Researcher: The binder covers a stretch of strands and adjoining loops on a thioesterase domain-containing protein from Hydrocarboniphaga effusa. It is a nanobody, and both chains are numbered sequentially.

Target: MQPHPIGTTLSVEALDAIIATSPFNVWLGQQVQSIGDDGIVVRVRWREEFVGAAATGHAHGGIFAALVNSCGCYAVAAKLGRTVPTVDLRCDFHRPGKPGDLLVAAHVVKLGRTLANVDVMIRDERGQHLASGRAVYLTQP

Starting nanobody: QVQLVESGGGLVQVGGSLRLSCVVSGSYSSVSWIGWYRQAPGKRREMVADILSASWIKYAGSVKGRFTISRDNAKKTSYLQMNNVKPEDTGVYYCRLDFFDEYWGQGTQVTVSS

Co-folded model of the target and the binder:
Amino acid sequence: MQPHPIGTTLSVEALDAIIATSPFNVWLGQQVQSIGDDGIVVRVRWREEFVGAAATGHAHGGIFAALVNSCGCYAVAAKLGRTVPTVDLRCDFHRPGKPGDLLVAAHVVKLGRTLANVDVMIRDERGQHLASGRAVYLTQP
Amino acid sequence: QVQLVESGGGLVQVGGSLRLSCVVSGSYSSVSWIGWYRQAPGKRREMVADILSASWIKYAGSVKGRFTISRDNAKKTSYLQMNNVKPEDTGVYYCRLDFFDEYWGQGTQVTVSS
Repeated sequence: MQPHPIGTTLSVEALDAIIATSPFNVWLGQQVQSIGDDGIVVRVRWREEFVGAAATGHAHGGIFAALVNSCGCYAVAAKLGRTVPTVDLRCDFHRPGKPGDLLVAAHVVKLGRTLANVDVMIRDERGQHLASGRAVYLTQP
Repeated sequence: QVQLVESGGGLVQVGGSLRLSCVVSGSYSSVSWIGWYRQAPGKRREMVADILSASWIKYAGSVKGRFTISRDNAKKTSYLQMNNVKPEDTGVYYCRLDFFDEYWGQGTQVTVSS
């Protein structure tokens, strides 16, 4: 497979359209903010359904893991024009997720013929690190 | 082996302008956070500006409207344009690159004189 030339990355609109075909990811409320050469930035609107601990109002850790998986996949999809299945992911939690929008940055570390490696960082609107993760995707067609 | 090298510091008169540059060598991502921080003698290092993308830029209240942060991913460089500088802007200015790991430059001195 030939490497893609610079400028073959999907537009924000095209990637948003791919996201829109996924009921789960639509529910998550993901909105692509920007697409760079090696990654994407997604804003996620807060939903009360994210709350995992009613006593504190903090987000369930599963939301962050879902975003690592999802936004990592869409970072690869921005380069390939298609979604790819997840092989593995790991999510580390740094701070409680309080109510407020999330900023998710996904960096494509390697885009290979068989596998892609993506690093993901999740911050709140104040820039505080909430969670980070790594994901591996199958890129073999 | 990520290295950040700040440049462009020096002496500037009150009300003047100065442009700082931070060049990143080694691993770099267009979705990393790049920030500028400053430290006056005897004070804590404070955030001045932080940039992820053109649609996500944050400034300290004390510099908003006077300073502008930008980045050029092709050159792996961030710029801090400092306009209408004040004596309170004196300090060592540090560049920060942040994603999984946090990297700092060695800093560049800015001195505002009247």

Modeller: That surface mixes nonpolar residues, such as Val41, Ala105 and Met121, with charged ones, such as Asp38 and Arg123. Nothing here is measured: the structures are computed, and each outcome is called from a model's assessment of the interface.

Researcher: How does the nanobody respond to V31I in CDR1 with F99G and F100V in CDR3?

Modeller: It is less likely to bind, by the model. Its Val31 lay against target Val41, Ala105 and His107, and both phenylalanines against Met121. The variant has no reliable placement. Losing the rings may empty that patch, though the swaps are not separated.

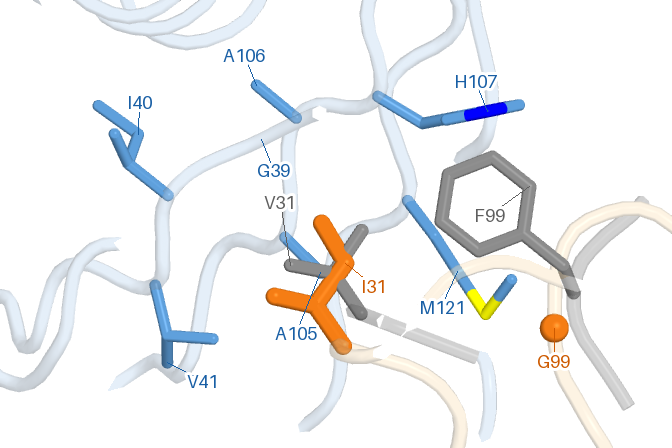
V31I and F99G near target Val41, Ala105, His107 and Met121, with old side chains gray, new ones orange and target residues blue. Only one of the repeated predictions is pictured each time, with dashes for its possible hydrogen bonds; the text follows the consensus of the predictions, so the two can differ.

Researcher: What about W33Y in CDR1 with F100L?

Modeller: The model makes this far more likely to bind, and it becomes the current lead. Binder residue 33 keeps target Arg123 but leaves Ala105 and Met121. Residue 100 keeps Asp119 but leaves Met121, Ser132 and Arg134. Smaller side chains may seat more easily, though neither swap can be credited alone.

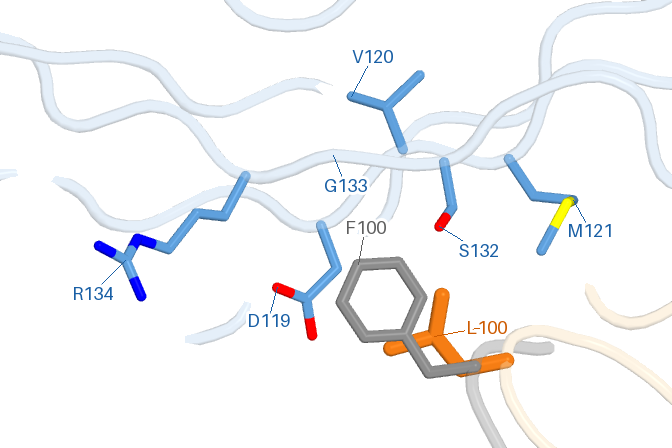
F100L beside target Asp119, Met121, Ser132 and Arg134.

Researcher: And S29Y, in CDR1?

Modeller: It is about as likely to bind, by the model, so the current lead stays. Binder Ser29 hydrogen-bonded to target Asp38 and touched His107. Tyrosine does neither, and neighbouring Ser30 also releases Asp38. Possibly in compensation, binder Tyr28 reaches His107 and Ser55 bonds to target Arg43.

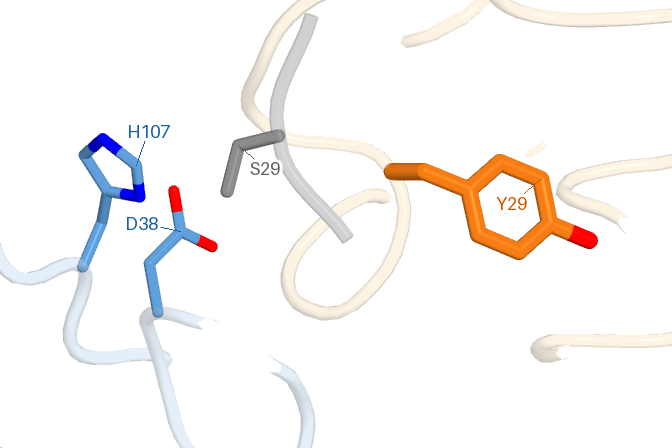
S29Y with target Asp38 and His107.

Researcher: What does F99W do?

Modeller: Predicted binding becomes far less likely. Binder Phe99 rests on target Ala105, His107, Asp119, Val120 and Met121, with a backbone hydrogen bond to His129. Tryptophan leaves the docking uncertain, perhaps because its double ring is too large.

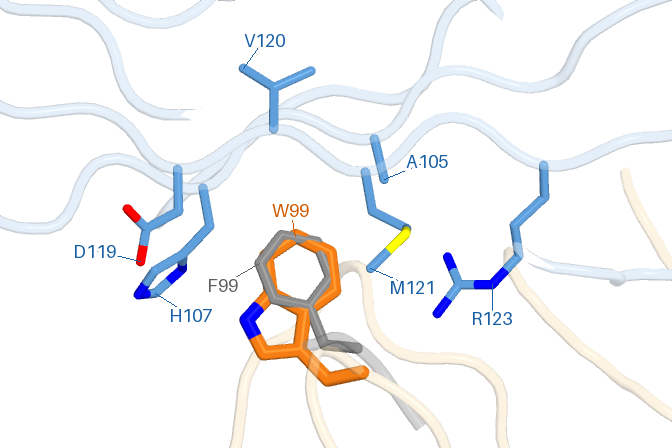
F99W among target Ala105, His107, Asp119 and Met121.

Researcher: Suppose the step combines S53L in CDR2 with F99L and L100F.

Modeller: That is far less likely to bind, by the model, and has no dependable pose. Binder Ser53 touched target Val41, Leu100 touched Asp119, and Phe99 covered the Met121 patch. Putting a ring next door evidently fails to rescue this combination.

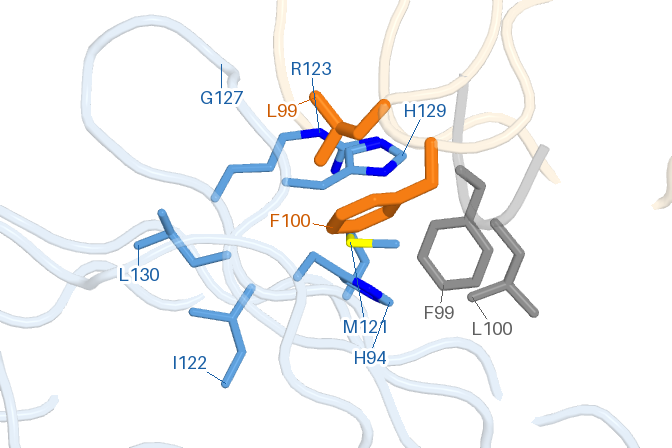
F99L and L100F, overlaid on the earlier pose, near target Met121, Arg123 and His129.

Researcher: How about L52I in CDR2 with D98L in CDR3?

Modeller: The predicted chance of binding falls sharply. Binder Leu52 met target Val41 and Leu103, while Asp98 made a salt bridge with Arg123 and a hydrogen bond to His129. The variant cannot be placed confidently. Leucine cannot pair with a charge, a plausible cause, but isoleucine may contribute.

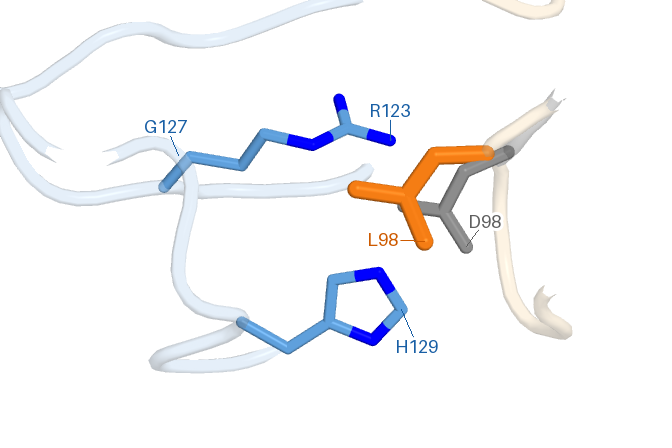
D98L, overlaid on the earlier pose, beside target Arg123 and His129.

Researcher: And S55D alone, in CDR2?

Modeller: By the model, it is far less likely to bind. Binder Ser55 hydrogen-bonded to target Gln33, and with aspartate no trustworthy pose emerges. The charge may be unwelcome here, though that contact hardly explains so large a drop.

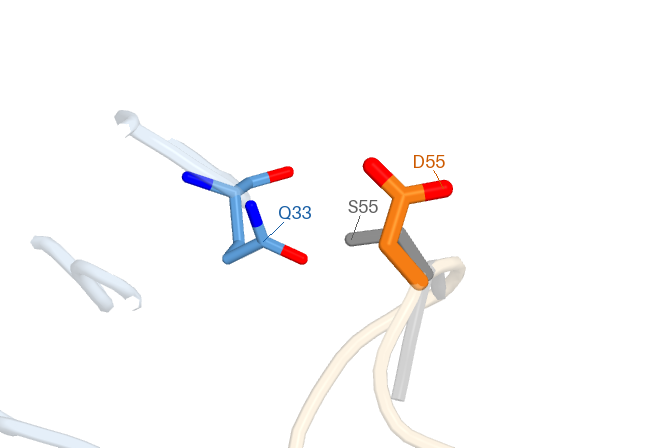
S55D, overlaid on the earlier pose, beside target Gln33.

Researcher: What happens with S29G?

Modeller: Binding is predicted to be far less likely, with the pose unresolved. Tyrosine gave up the same contacts with target Asp38 and His107 harmlessly, so glycine's flexibility may be the trouble, loosening CDR1.

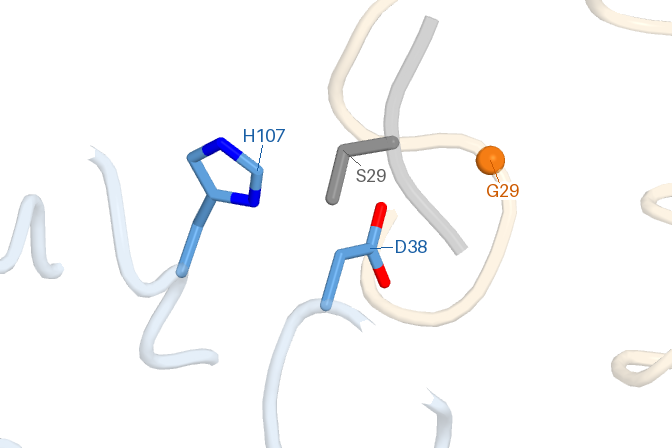
S29G with target Asp38 and His107.

Researcher: What of Y28F in CDR1 with W56F in CDR2?

Modeller: The pair is far less likely to bind, by the model, and finds no convincing position. Binder Tyr28 only grazed target Asp38, while Trp56 leaned on Leu103. A smaller ring may cover that leucine poorly, but Tyr28's lost hydroxyl could also matter.

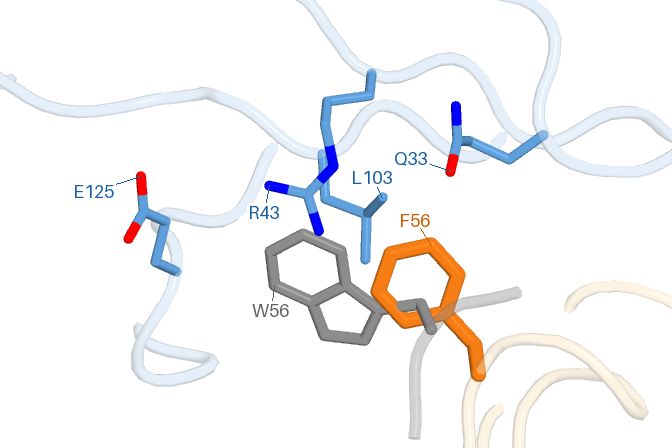
W56F near target Gln33, Arg43, Leu103 and Glu125.

Researcher: And L52F by itself?

Modeller: The model rates it far less likely to bind. Binder Leu52 fitted against target Val41 and Leu103, whereas phenylalanine leaves the placement doubtful. Both are hydrophobic, which suggests that shape matters here.

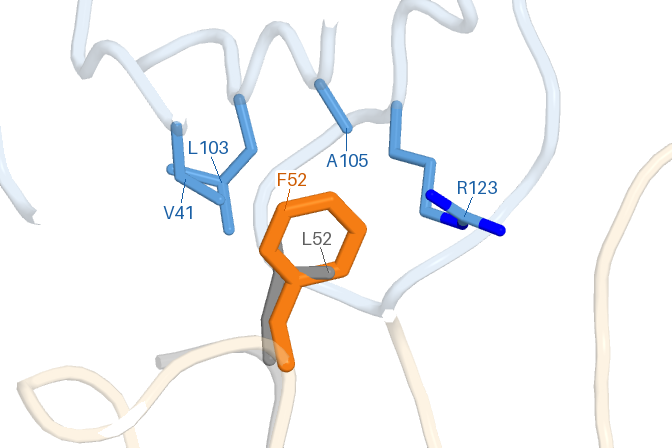
L52F, overlaid on the earlier pose, near target Val41 and Leu103.

Researcher: How does S30K in CDR1 fare with L100V?

Modeller: It is much less likely to bind, by the model, and lacks a settled pose. Binder Ser30 held target Asp38 through backbone and side chain, and Leu100 touched Asp119. Lysine complements aspartate's charge but may be too long here; valine's share is unknown.

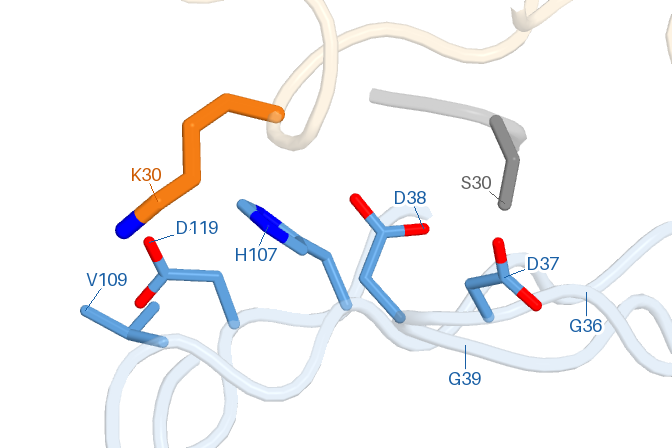
S30K, overlaid on the earlier pose, near target Asp37, Asp38 and His107.

Researcher: What does F99L do on its own?

Modeller: It lowers the predicted likelihood of binding. Leucine merely brushes target Met121, abandoning the rest of phenylalanine's patch. Binder Asp98 also loses its backbone bond to Arg123 and its bond to His129, so the ring seems to steady its neighbour.

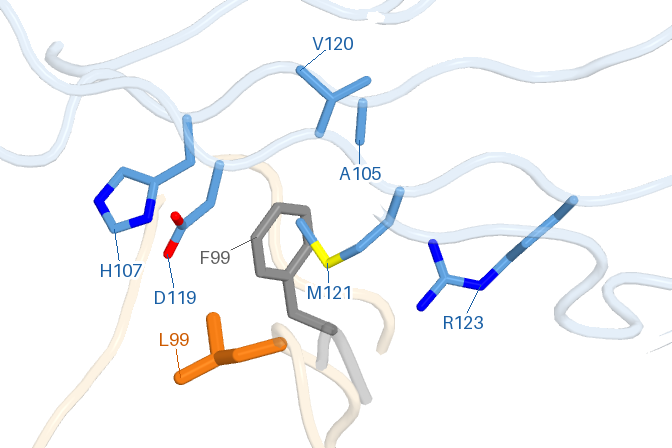
F99L among target Ala105, His107, Met121 and Arg123.

Researcher: And Y33L?

Modeller: This is far more likely to bind, by the model, and is carried forward as the current lead. Leucine lies against target Arg123 as tyrosine did, and binder Trp56 now meets Arg126. Shedding bulk may let the surfaces settle closer.

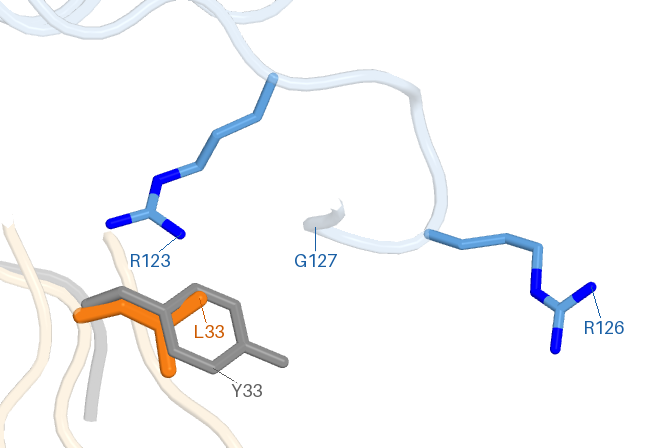
Y33L with target Arg123, Arg126 and Gly127.

Researcher: What comes of Y28H, S53H and F99Q together?

Modeller: They make binding far less likely in the prediction. Binder His28 skims target Asp38 as before, and His53 gains Gln33 and Val41, though Ser55 loses its bond to Gln33. Polar Gln99 hardly reaches Met121, Arg123 and His129. The missing ring is my main suspect.

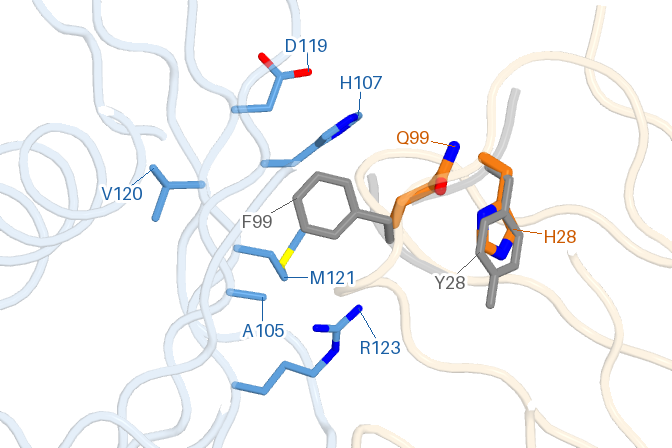
F99Q and Y28H, with target Ala105, His107, Met121 and Arg123.

Researcher: How about V31L, L33V and L100V?

Modeller: The model finds that far less likely to bind and cannot place it firmly. Binder Val31 nestled among target Gly39, Ile40, Val41, Ala105 and His107, where leucine may be cramped. The new valines might also fall short of Arg123 and Asp119.

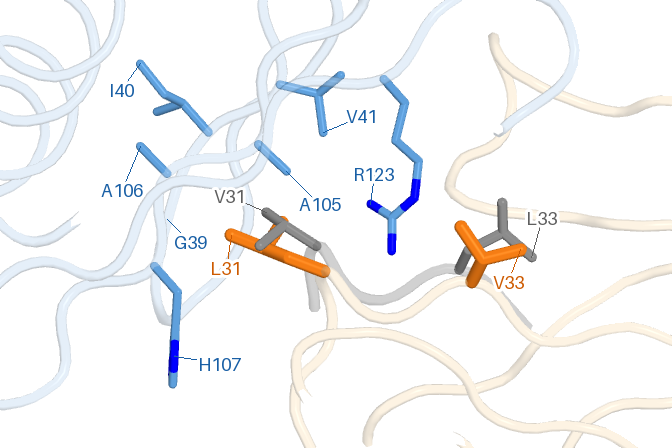
V31L and L33V near target Val41, Ala105, His107 and Arg123.

Researcher: And S30Y alone?

Modeller: It is far less likely to bind, by the model. Tyrosine keeps the backbone bond to target Asp38, bonds to Ser34 and spreads over Ile35 and Gly36. It loses serine's side-chain bond to Asp38, but the contacts alone don't explain the size of the drop.

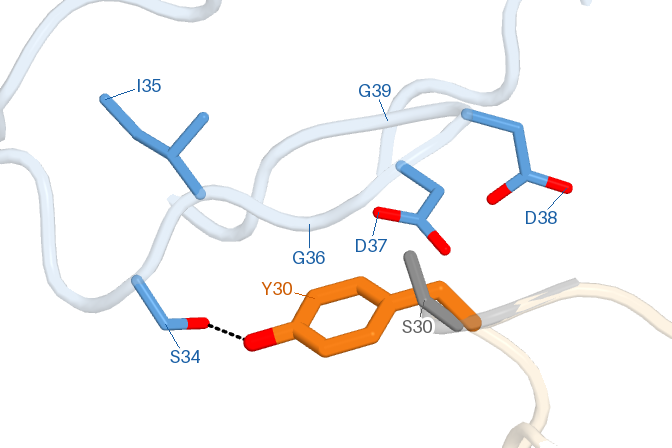
S30Y beside target Ser34, Ile35, Gly36 and Asp38.

Researcher: What if L52I comes with S55Y?

Modeller: The modelled chance of binding drops steeply. Binder residue 52 leaves target Val41 and Leu103, and residue 55 leaves Gln33. The nanobody shifts, with its Trp56 losing Glu125 and its Val31 losing Ile40. Either isoleucine's branching or tyrosine's bulk could be displacing CDR2.

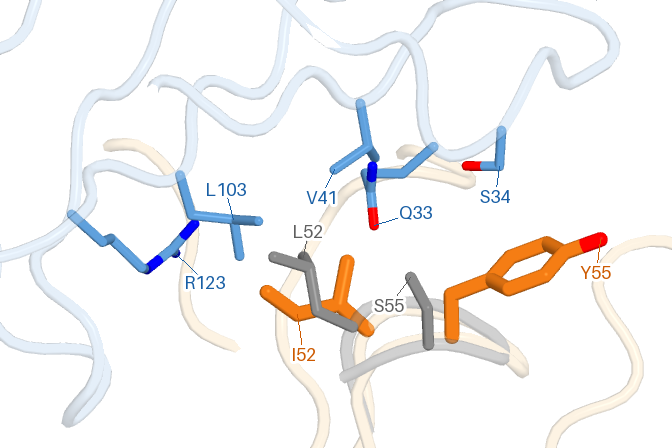
S55Y and L52I near target Gln33, Val41 and Leu103.

Researcher: And S53D with D101Y and E102D in CDR3?

Modeller: That is more likely to bind, by the model, and becomes the current lead. Binder Ser53 scarcely reached target Ser34, whereas aspartate hydrogen-bonds to both Gln33 and Ser34. Binder Ser55 now touches Gln33 without bonding, and Leu52 leaves Leu103. Residues 101 and 102 make no lasting contact before or after, so Asp53 is the probable contributor, though it is not isolated.

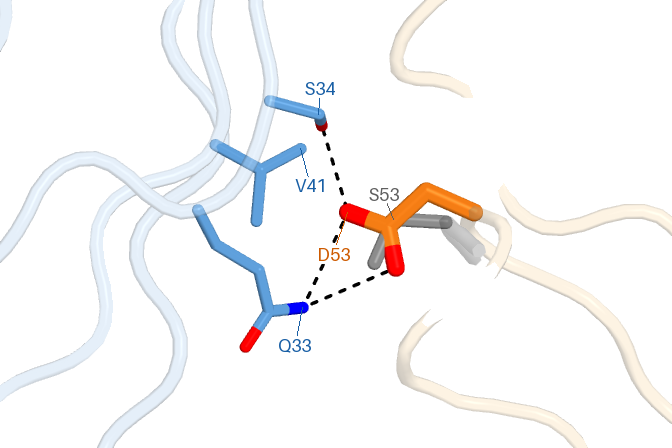
S53D with target Gln33, Ser34 and Val41.

Researcher: Which design is best overall?

Modeller: That one, carrying W33L, S53D, F100L, D101Y and E102D. By the model, it is far more likely to bind than the start, with a confidently predicted interface.

Final nanobody: QVQLVESGGGLVQVGGSLRLSCVVSGSYSSVSLIGWYRQAPGKRREMVADILDASWIKYAGSVKGRFTISRDNAKKTSYLQMNNVKPEDTGVYYCRLDFLYDYWGQGTQVTVSS

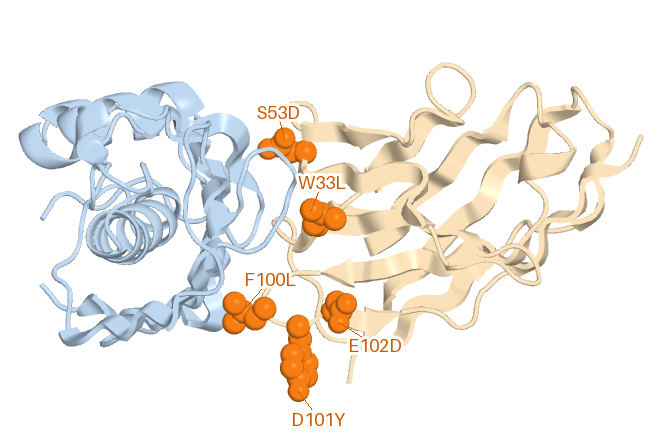
The final complex, with the target pale blue, the binder pale orange and side chains that differ from the start as orange spheres.

Researcher: So what does this target want from a binder?

Modeller: The predictions favor closely fitted hydrophobic side chains bordered by short polar ones. Binder Phe99 and Val31 cover the target's Ala105 and His107 patch, with Phe99 extending to Met121. Leu52 meets target Val41, and Trp56 spans Leu103 and the Glu125 loop. Leucine is preferred to tyrosine at binder position 33, against Arg123, and the best design also has leucine at 100.

Among the polar contacts, binder Ser30 holds target Asp38, Asp98 pairs with Arg123, Lys58 pairs with Glu125, and Asp53 bonds to Gln33 and Ser34. Several of these preferences rest on combined swaps or on the pose alone. Single swaps argue against tryptophan or leucine at binder position 99, phenylalanine at 52, tyrosine at 30, glycine at 29 and aspartate at 55. In these predictions, fit appears to matter more than added bulk or extra contacts.